# Nanobody variants against a bacterial type-4 uracil-DNA glycosylase

Target, type-4 uracil-DNA glycosylase: MPDTWESLRQECLQCRGCALAETRTNVVFGDGAMDAEILFVGEGPGQHEDEQGLPFVGRGGQLLDDMLEMIGLDRTKVYIANVVKCRPPQNRDPLNVEEDACIGFLRRQMALLQPKILVCLGRIAAKVIIKDDFKITKEHGQWFERDGVQMTAVYHPAALLRDPRKRPETFEDLKAIQAKVRELCAHTDI

Starting nanobody, numbered sequentially along the chain: DVQLVESGGGLVQPGGSLRLSCAASGFDYSTGEISWFRQAPGKEREFIGAINWFTGNIYYAVSEKGRFTISRDNSKNTLYLQMNSLRPEDTAVYYCAALKPSRLFITADDVVYWGQGTLVTVSS

Structure prediction before any mutation:
């Protein structure tokens, strides 16, 4: 049976495919427009995301909202997801085995969404999605293409909160994303 | 060590169907995504679809919608590729492969182990 957004969401909400199921409060499936042409992907849920069941709703999420607004986007125009759907204990980085167990949901979200543009939020998402040896400090804002999807990475919003000196570089990356949206997206008005 | 043995290739007419099998053993977490690729004459190997053996999650290449179906039989440790509505451009050597499951996109460069391949010819 082909996936629907509803069937995939229900399967994900019931998932116990890795040890993170033992410690999560809520699965964070993703959120946004079901026809979005731009997909933002982070690493995984933090405390606020786990409590609310929604991606990027803490302080980093607030900064992400500002970043979207700067280029004429908002949560009604994009889809936001993570590599792992359940909070790692103590907000540690996800383990490779947890990423491996969970990546199938993101792949199926990609198949339903078929975005033109994929933006990795931070090093961990970029390493899973773009390449194992991705170097965020050297390669943020560079563009990669796989299977008709244009991909880039920016610093994670949490990193921008910790080190505001990275914000000018990130603004340049956002301008490049805006240009790609205008070039490639058919129904995303900015 | 991982062992992958494909079978079921042959000659089939346009519009026909064929089911390929891959007998798979010896894989673990790090090689537990079992996939189908194909290579047409003069072309590079092309991803078709994969299953994560441990989670059961199935993923298809965007270009292969609707005609090909991946399934497995746990009791026989066998992966299947059901191909329907075959066309002459589907003529290729079909490979079973094992790869790390952490990749969002799958290409031939991600493969750790390859099977020997089975030839499918679609011709009048």
């Amino acid at each position: 049976m082909p996936d629907t957004w509803e069937s995939l969401r229900q399967e994900c909400l019931q998932c116990r495919g890795c040890a993170l199921a033992e410690t999560r409060t809520n699965v964070v499936f993703g959120d946004g427009a079901m026809d979005a042409e731009i997909l933002f992907v982070g690493e995984g849920p933090g405390q606020h995301e786990d409590e609310q069941g929604l991606p990027f709703v803490g302080r980093g999420g607030q900064l992400l909202d500002d970043m979207l607004e700067m280029i004429g986007l908002d949560r009604t125009k994009v889809y936001i997801a993570n590599v792992v759907k359940c909070r790692p204990p103590q907000n540690r980085d996800p383990l490779n085995v947890e990423e491996d167990a969970c990546i199938g949901f993101l792949r199926r979200q990609m198949a339903l969404l078929q975005p033109k543009i994929l933006v990795c939020l931070g090093r961990i998402a970029a390493k899973v999605i773009i390449k194992d040896d991705f170097k965020i400090t050297k390669e943020h804002g560079q563009w990669f293409e796989r299977d008709g999807v244009q991909m880039t990475a920016v610093y994670h919003p949490a990193a921008l909160l910790r080190d505001p000196r990275k914000r000018p570089e990130t603004f340049e990356d956002l301008k490049a994303i805006q240009a790609k949206v205008r070039e490639l997206c058919a129904h995303t008005d900015i | 060590d991982v062992q992958l043995v494909e079978s079921g290739g042959g000659l089939v007419q346009p519009g026909g169907s064929l089911r390929l099998s891959c007998a798979a053993s010896g894989f673990d977490y790090s090689t537990g995504e079992i996939s189908w690729f194909r290579q047409a004459p003069g072309k590079e190997r092309e991803f078709i679809g994969a299953i994560n053996w441990f989670t059961g999650n199935i993923y298809y290449a965007v270009s292969e919608k609707g005609r090909f179906t991946i399934s497995r039989d746990n009791s026989k440790n066998t992966l299947y590729l059901q191909m329907n509505s075959l066309r002459p451009e589907d003529t290729a050597v079909y490979y079973c492969a094992a790869l790390k499951p952490s990749r969002l996109f799958i290409t031939a460069d991600d493969v750790v182990y390859w099977g020997q391949g089975t030839l499918v010819t679609v011709s009048s």

All structures and binding outcomes described here were computed, and would need to be confirmed by experiment.

## Trial 1: S102M and F105Q

Both mutations lay in the binder's CDR3 loop. Ser102 made a backbone hydrogen bond to target Asp100, while Phe105 rested against target Met110, Arg146, Asp147, Val149 and Met151. Predicted affinity was flagged as sharply down from the starting design. No reliable binding geometry emerged. Polar glutamine may have suited that partly hydrophobic patch poorly, but neither mutation was isolated.

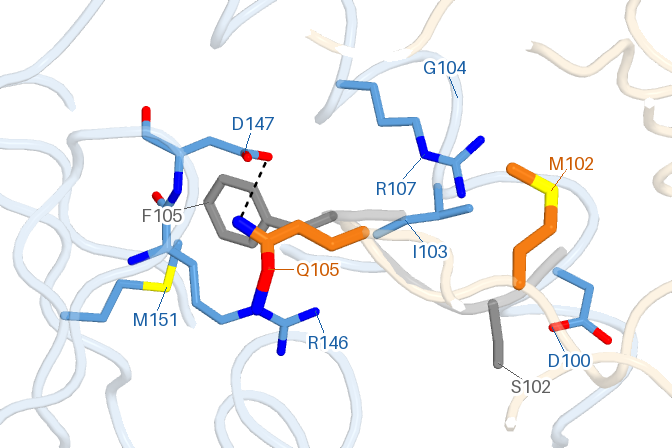
F105Q and S102M, with old side chains gray, new ones orange, and target residues, including Asp100, Arg146 and Met151, blue. These views use one predicted model apiece and draw its polar contacts as dashes; only those that persist from model to model count as bonds in the text.

## Trial 2: S102N

Binder Ser102, with its backbone bond to target Asp100, became asparagine. Per the model, S102N probably did not alter affinity, and the starting design remained the current lead. Asn102 kept that bond, leaned against Asp100 and hydrogen-bonded to target Glu99, while binder Asn52 bonded to the Asp100 backbone. The added bonds may only have repaid the cost of displacing water.

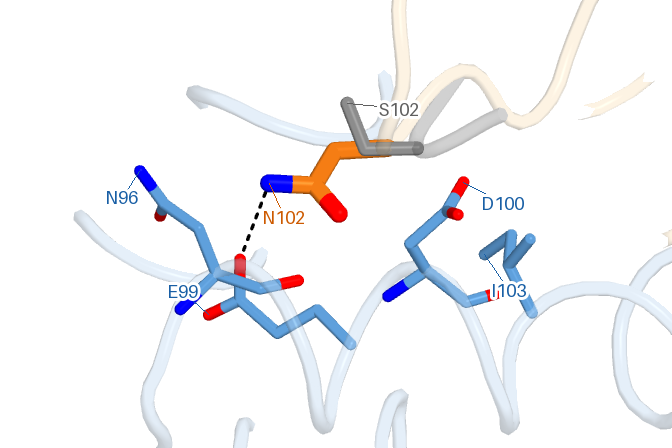
S102N beside target Asn96, Glu99, Asp100 and Ile103.

## Trial 3: S102N and R103G

S102N was paired with glycine in place of CDR3 Arg103, which made a backbone hydrogen bond to target Arg107. The pair had essentially no predicted effect on binding and was set aside. Gly103 preserved the bond, which needed no binder side chain. Asn102 only grazed the target, and binder Tyr29 and Pro101 lost their contacts, suggesting that these contributed little.

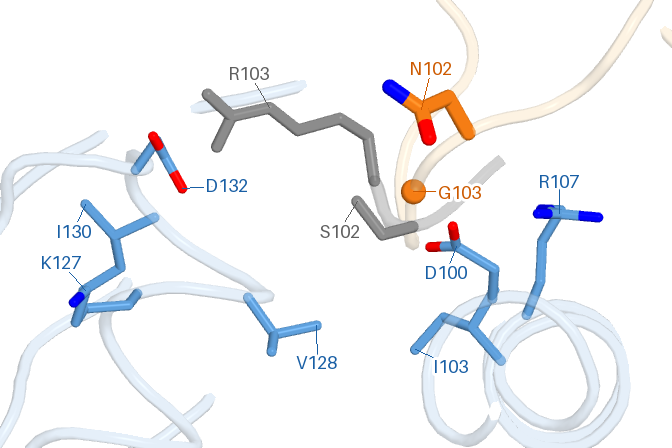
R103G and S102N near target Asp100, Arg107, Lys127 and Asp132.

## Trial 4: G32Y and F54A

Neither Gly32 in CDR1 nor Phe54 in CDR2 touched the target consistently. For the binder carrying G32Y and F54A, computed association was on par with the current lead, which stayed in place. The new residues also made no lasting contact. Elsewhere, gains such as binder Thr55 meeting target Gly17 may have offset losses such as the salt bridge from binder Asp110 to target Arg146.

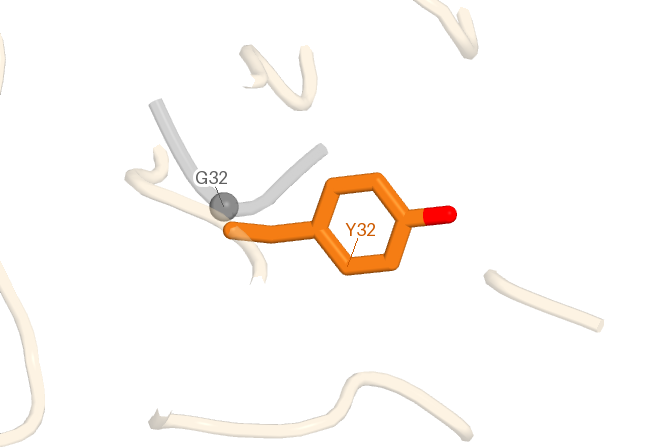
G32Y, with no target residue close enough to be drawn.

## Trial 5: Y59L and I106E

Tyr59 in CDR2 lay against target Arg107, and Ile106 in CDR3 brushed target Arg107 and Arg146. In the prediction, changing them to leucine and glutamate seemed to hurt binding badly. The complex could not be modelled with confidence. Losing an aromatic face beside arginine or partly burying a carboxylate could each have been responsible.

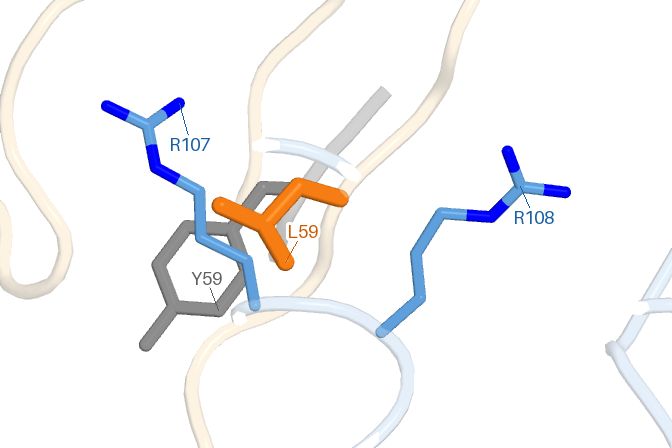
Y59L beside target Arg107 and Arg108.

## Trial 6: S102N and L104W

Here S102N, beside target Asp100, was examined with tryptophan replacing CDR3 Leu104, which nestled among target Leu106, Arg107, Met110 and Ile129. Predicted binding was greatly diminished, and the binder found no convincing placement. Because S102N alone had been neutral, L104W was the likely cause, its indole ring presumably too large for a site that fitted leucine.

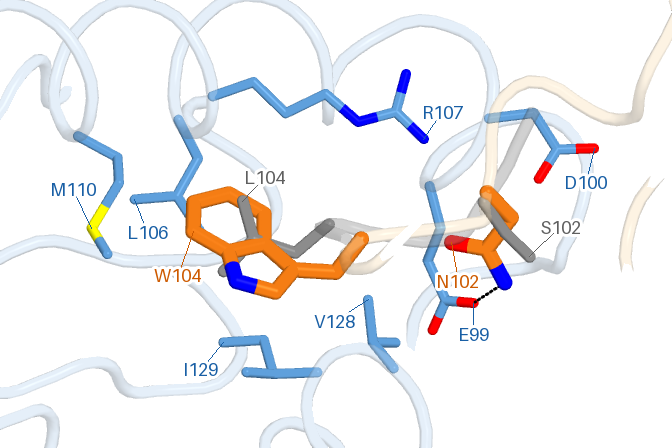
L104W and S102N with target Asp100, Leu106, Arg107, Met110 and Ile129.

## Trial 7: E33I

Glu33 in CDR1, which formed a salt bridge with target Arg107, became isoleucine. According to the model, E33I probably lowered affinity by a wide margin. No dependable complex remained to inspect. Isoleucine offers neither a charge nor a side-chain hydrogen-bond acceptor, so the mutation plausibly left the arginine without a partner inside the interface.

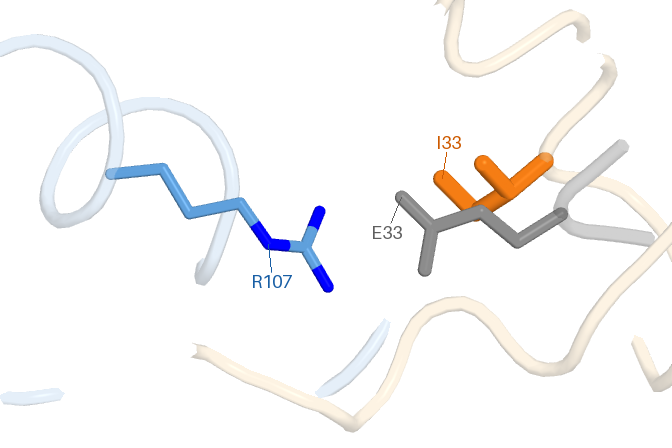
E33I beside target Arg107.

## Trial 8: Y59W and L104W

Tryptophan replaced both binder Tyr59, which flanked target Arg107, and binder Leu104, which reached target Leu106, Met110 and Ile129. The combination was computed to be strongly unfavorable, and its contacts could not be assigned. Crowding at position 104 was again a reasonable explanation, leaving the effect of Y59W itself unknown.

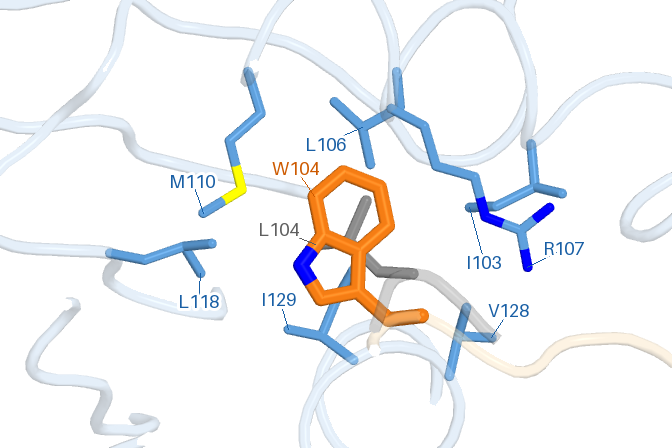
L104W among target Ile103, Leu106, Arg107, Met110 and Ile129.

## Trial 9: S102G

Binder Ser102, backbone-bonded to target Asp100, lost its side chain altogether. With S102G, predicted association was favored over that of the starting design, and this variant became the current lead. Gly102 only skimmed target Asp100, Ile103, Arg107 and Val128, and binder Pro101 lost its backbone bond to Arg107. The contacts did not explain the gain, though glycine may have eased crowding or backbone strain.

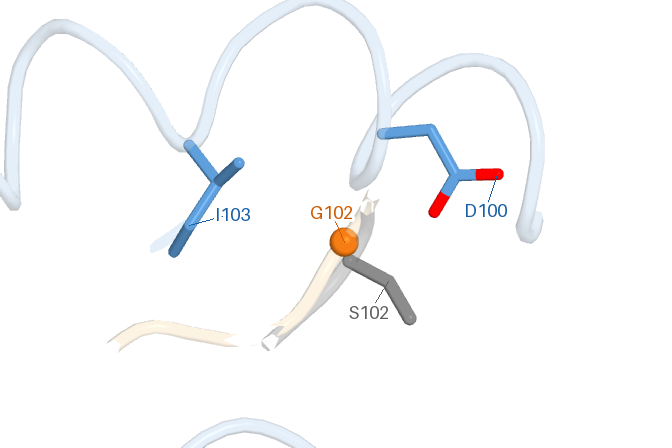
S102G beside target Asp100 and Ile103.

## Trial 10: N57F and G102A

Asn57 in CDR2, which sat against target Gly104, became phenylalanine, while binder Gly102, lightly touching the same helical stretch, became alanine. The pair seemed to weaken modelled binding severely and gave no trustworthy arrangement. Both mutations added bulk close to the helix, and either could have held the binder away from it.

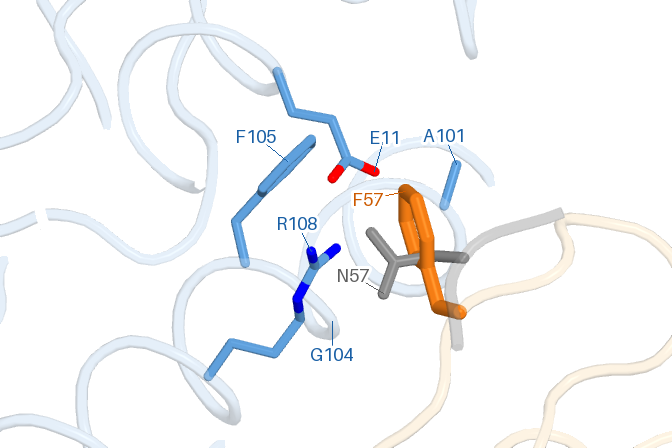
N57F near target Glu11, Ala101, Gly104, Phe105 and Arg108.

## Trial 11: L104W and F105P

This trial examined neighboring CDR3 residues: Leu104, set among the target's helical side chains, and Phe105, which extended to the target's strand residues Arg146, Val149 and Met151. Expected binding was much reduced, with no well-defined complex. Tryptophan may have overfilled its site, while proline removed an aromatic surface and could have distorted the loop.

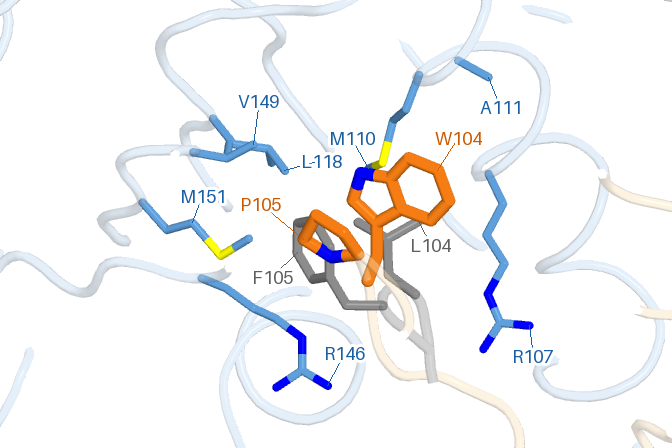
L104W and F105P with target Arg107, Met110, Arg146, Val149 and Met151.

## Trial 12: G102L

Leucine replaced binder Gly102, which had glancing contact with target Asp100, Ile103, Arg107 and Val128. The model indicated that G102L probably cut affinity steeply, and it could not place the binder reliably. Since asparagine had been tolerated here, size alone was an incomplete explanation. Nonpolar bulk in a tight space beside acidic residues seemed the likelier problem.

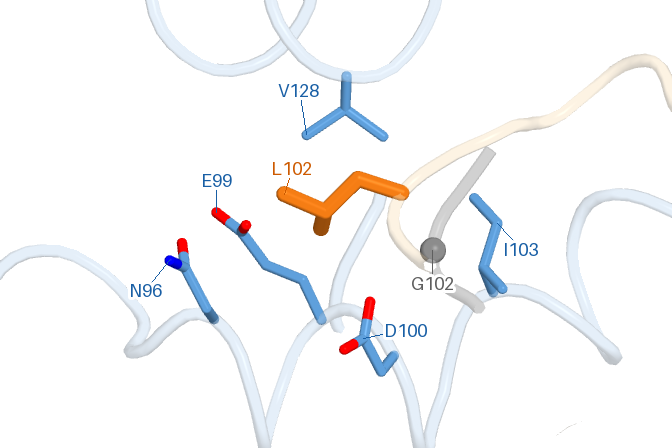
G102L near target Glu99, Asp100, Ile103 and Val128.

## Trial 13: G102Y

The same binder glycine, skirting target Asp100 and Ile103, became tyrosine. The predicted effect on binding was highly unfavorable, and no credible bound structure resulted. Although tyrosine can form hydrogen bonds, its rigid ring probably needed more room than the loop had beside the helix.

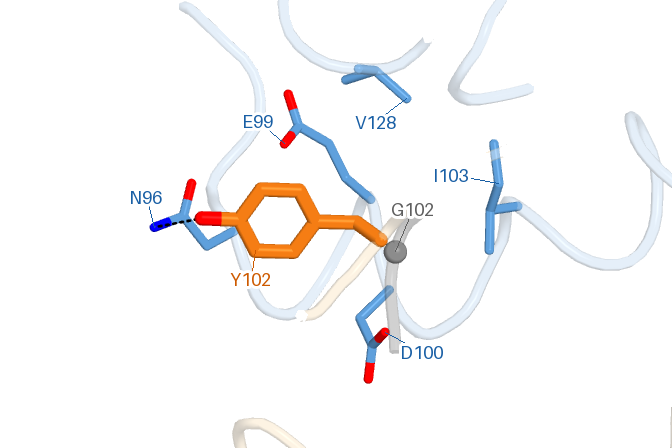
G102Y near target Glu99, Asp100, Ile103 and Val128.

## Trial 14: Y29I and G102S

Tyr29 in CDR1, which touched target Val97 and hydrogen-bonded to target Asp100, became isoleucine, and binder Gly102, also beside Asp100, returned to serine. For this binder, modelled association was heavily disfavored relative to the current lead. Its geometry was too uncertain to interpret. Giving up glycine probably explained part of the loss, but the share due to Y29I could not be separated.

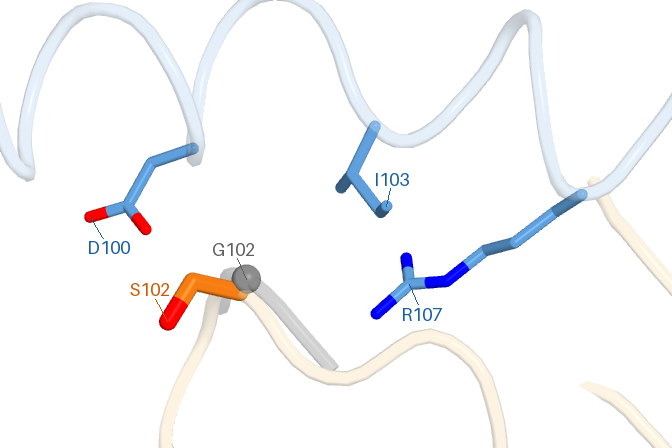
G102S beside target Asp100, Ile103 and Arg107.

## Trial 15: Y29L and F54A

Leucine replaced binder Tyr29, the partner of target Val97 and Asp100, and alanine replaced binder Phe54, which had no persistent contact. The pair seemed to help predicted binding and joined S102G in the current lead. Neither new residue engaged the target steadily, but binder Thr55 met target Gly17, and binder Gly102 gained a backbone hydrogen bond to Asp100. The loops may have settled more comfortably, although neither mutation could be credited alone.

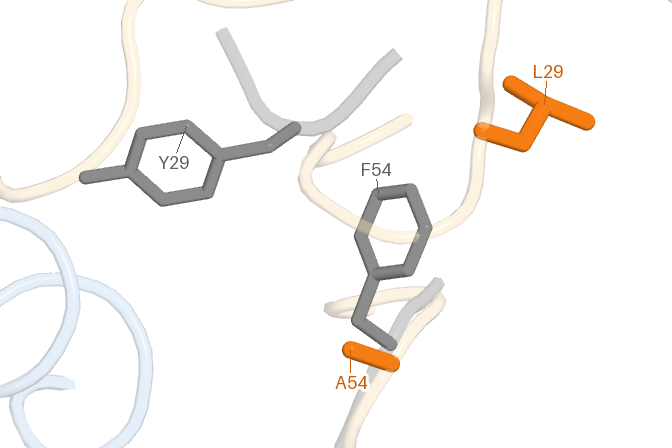
Y29L and F54A, with the old binder laid onto the new pose and no target residue near enough to be drawn.

## Trial 16: E33Y and G102Y

Here tyrosine was examined in place of both binder Glu33, salt-bridged to target Arg107, and binder Gly102, backbone-bonded to target Asp100. Computed binding was drastically diminished, and no clear binding mode appeared. G102Y and the removal of Glu33 had each been costly alone, so both the added bulk and the lost charge probably mattered.

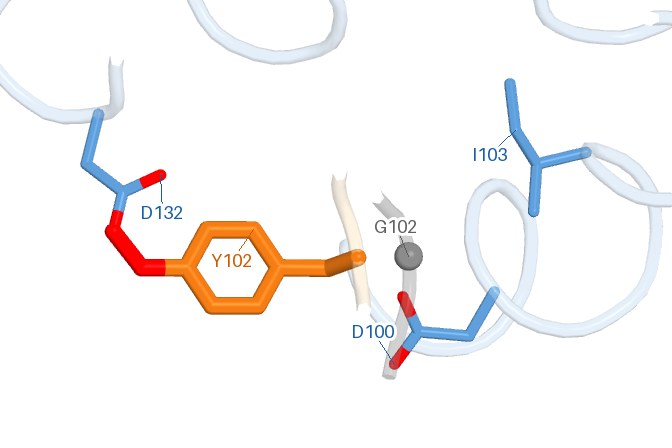
G102Y near target Asp100, Ile103 and Asp132.

## Trial 17: I34L and D109E

These conservative mutations altered Ile34 in CDR1 and Asp109 in CDR3, neither of which had a regular partner on the target. Predicted affinity was flagged as up, and both were carried into the current lead. Leu34 and Glu109 likewise made no sustained contact, so the interface offered no explanation. An indirect effect of either mutation on loop shape was possible.

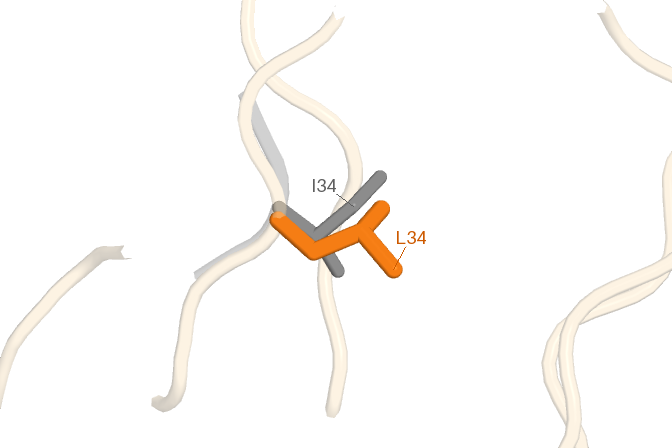
I34L, with no target residue within drawing range.

## The design carrying Y29L, I34L, F54A, S102G and D109E

The variant from trial 17 was the best overall. It was predicted to bind far better than the starting design, and its interface was modelled with confidence.

Final sequence: DVQLVESGGGLVQPGGSLRLSCAASGFDLSTGELSWFRQAPGKEREFIGAINWATGNIYYAVSEKGRFTISRDNSKNTLYLQMNSLRPEDTAVYYCAALKPGRLFITAEDVVYWGQGTLVTVSS

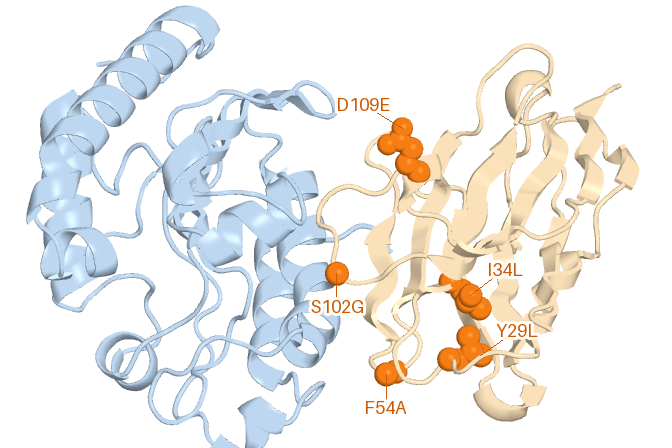
The whole final complex, with the target pale blue, the binder pale orange and the side chains that differ from the start as orange spheres.

## What the target wanted from a binder

The predictions favored a hydrophobic pair in CDR3: leucine at 104, fitted among target Ile103, Leu106, Met110 and Ile129, and phenylalanine at 105, against target Met110, Arg146, Val149 and Met151. They also favored glutamate at binder position 33 to pair with target Arg107, which was further surrounded by binder Tyr59, Arg103, Leu104 and Ile106. At binder position 102, beside target Asp100, glycine did best, with serine and asparagine behind it.

Polar contacts completed the modelled interface. Binder Asn52 and Asn57 hydrogen-bonded to target Asp100 and Arg108, respectively, and binder Arg103 and Asp110 formed salt bridges with target Asp132 and Arg146. Their individual worth was not established, and the preferences at binder positions 57, 59 and 105 rested only on paired mutations. The same caution applied to Y29L with F54A and I34L with D109E, which were favored without steadily touching the target.

The predictions argued against removing the acid at binder position 33, placing leucine or tyrosine at 102, or enlarging 104 to tryptophan. Overall, they favored a close fit and a charge partner for target Arg107 over added side-chain bulk.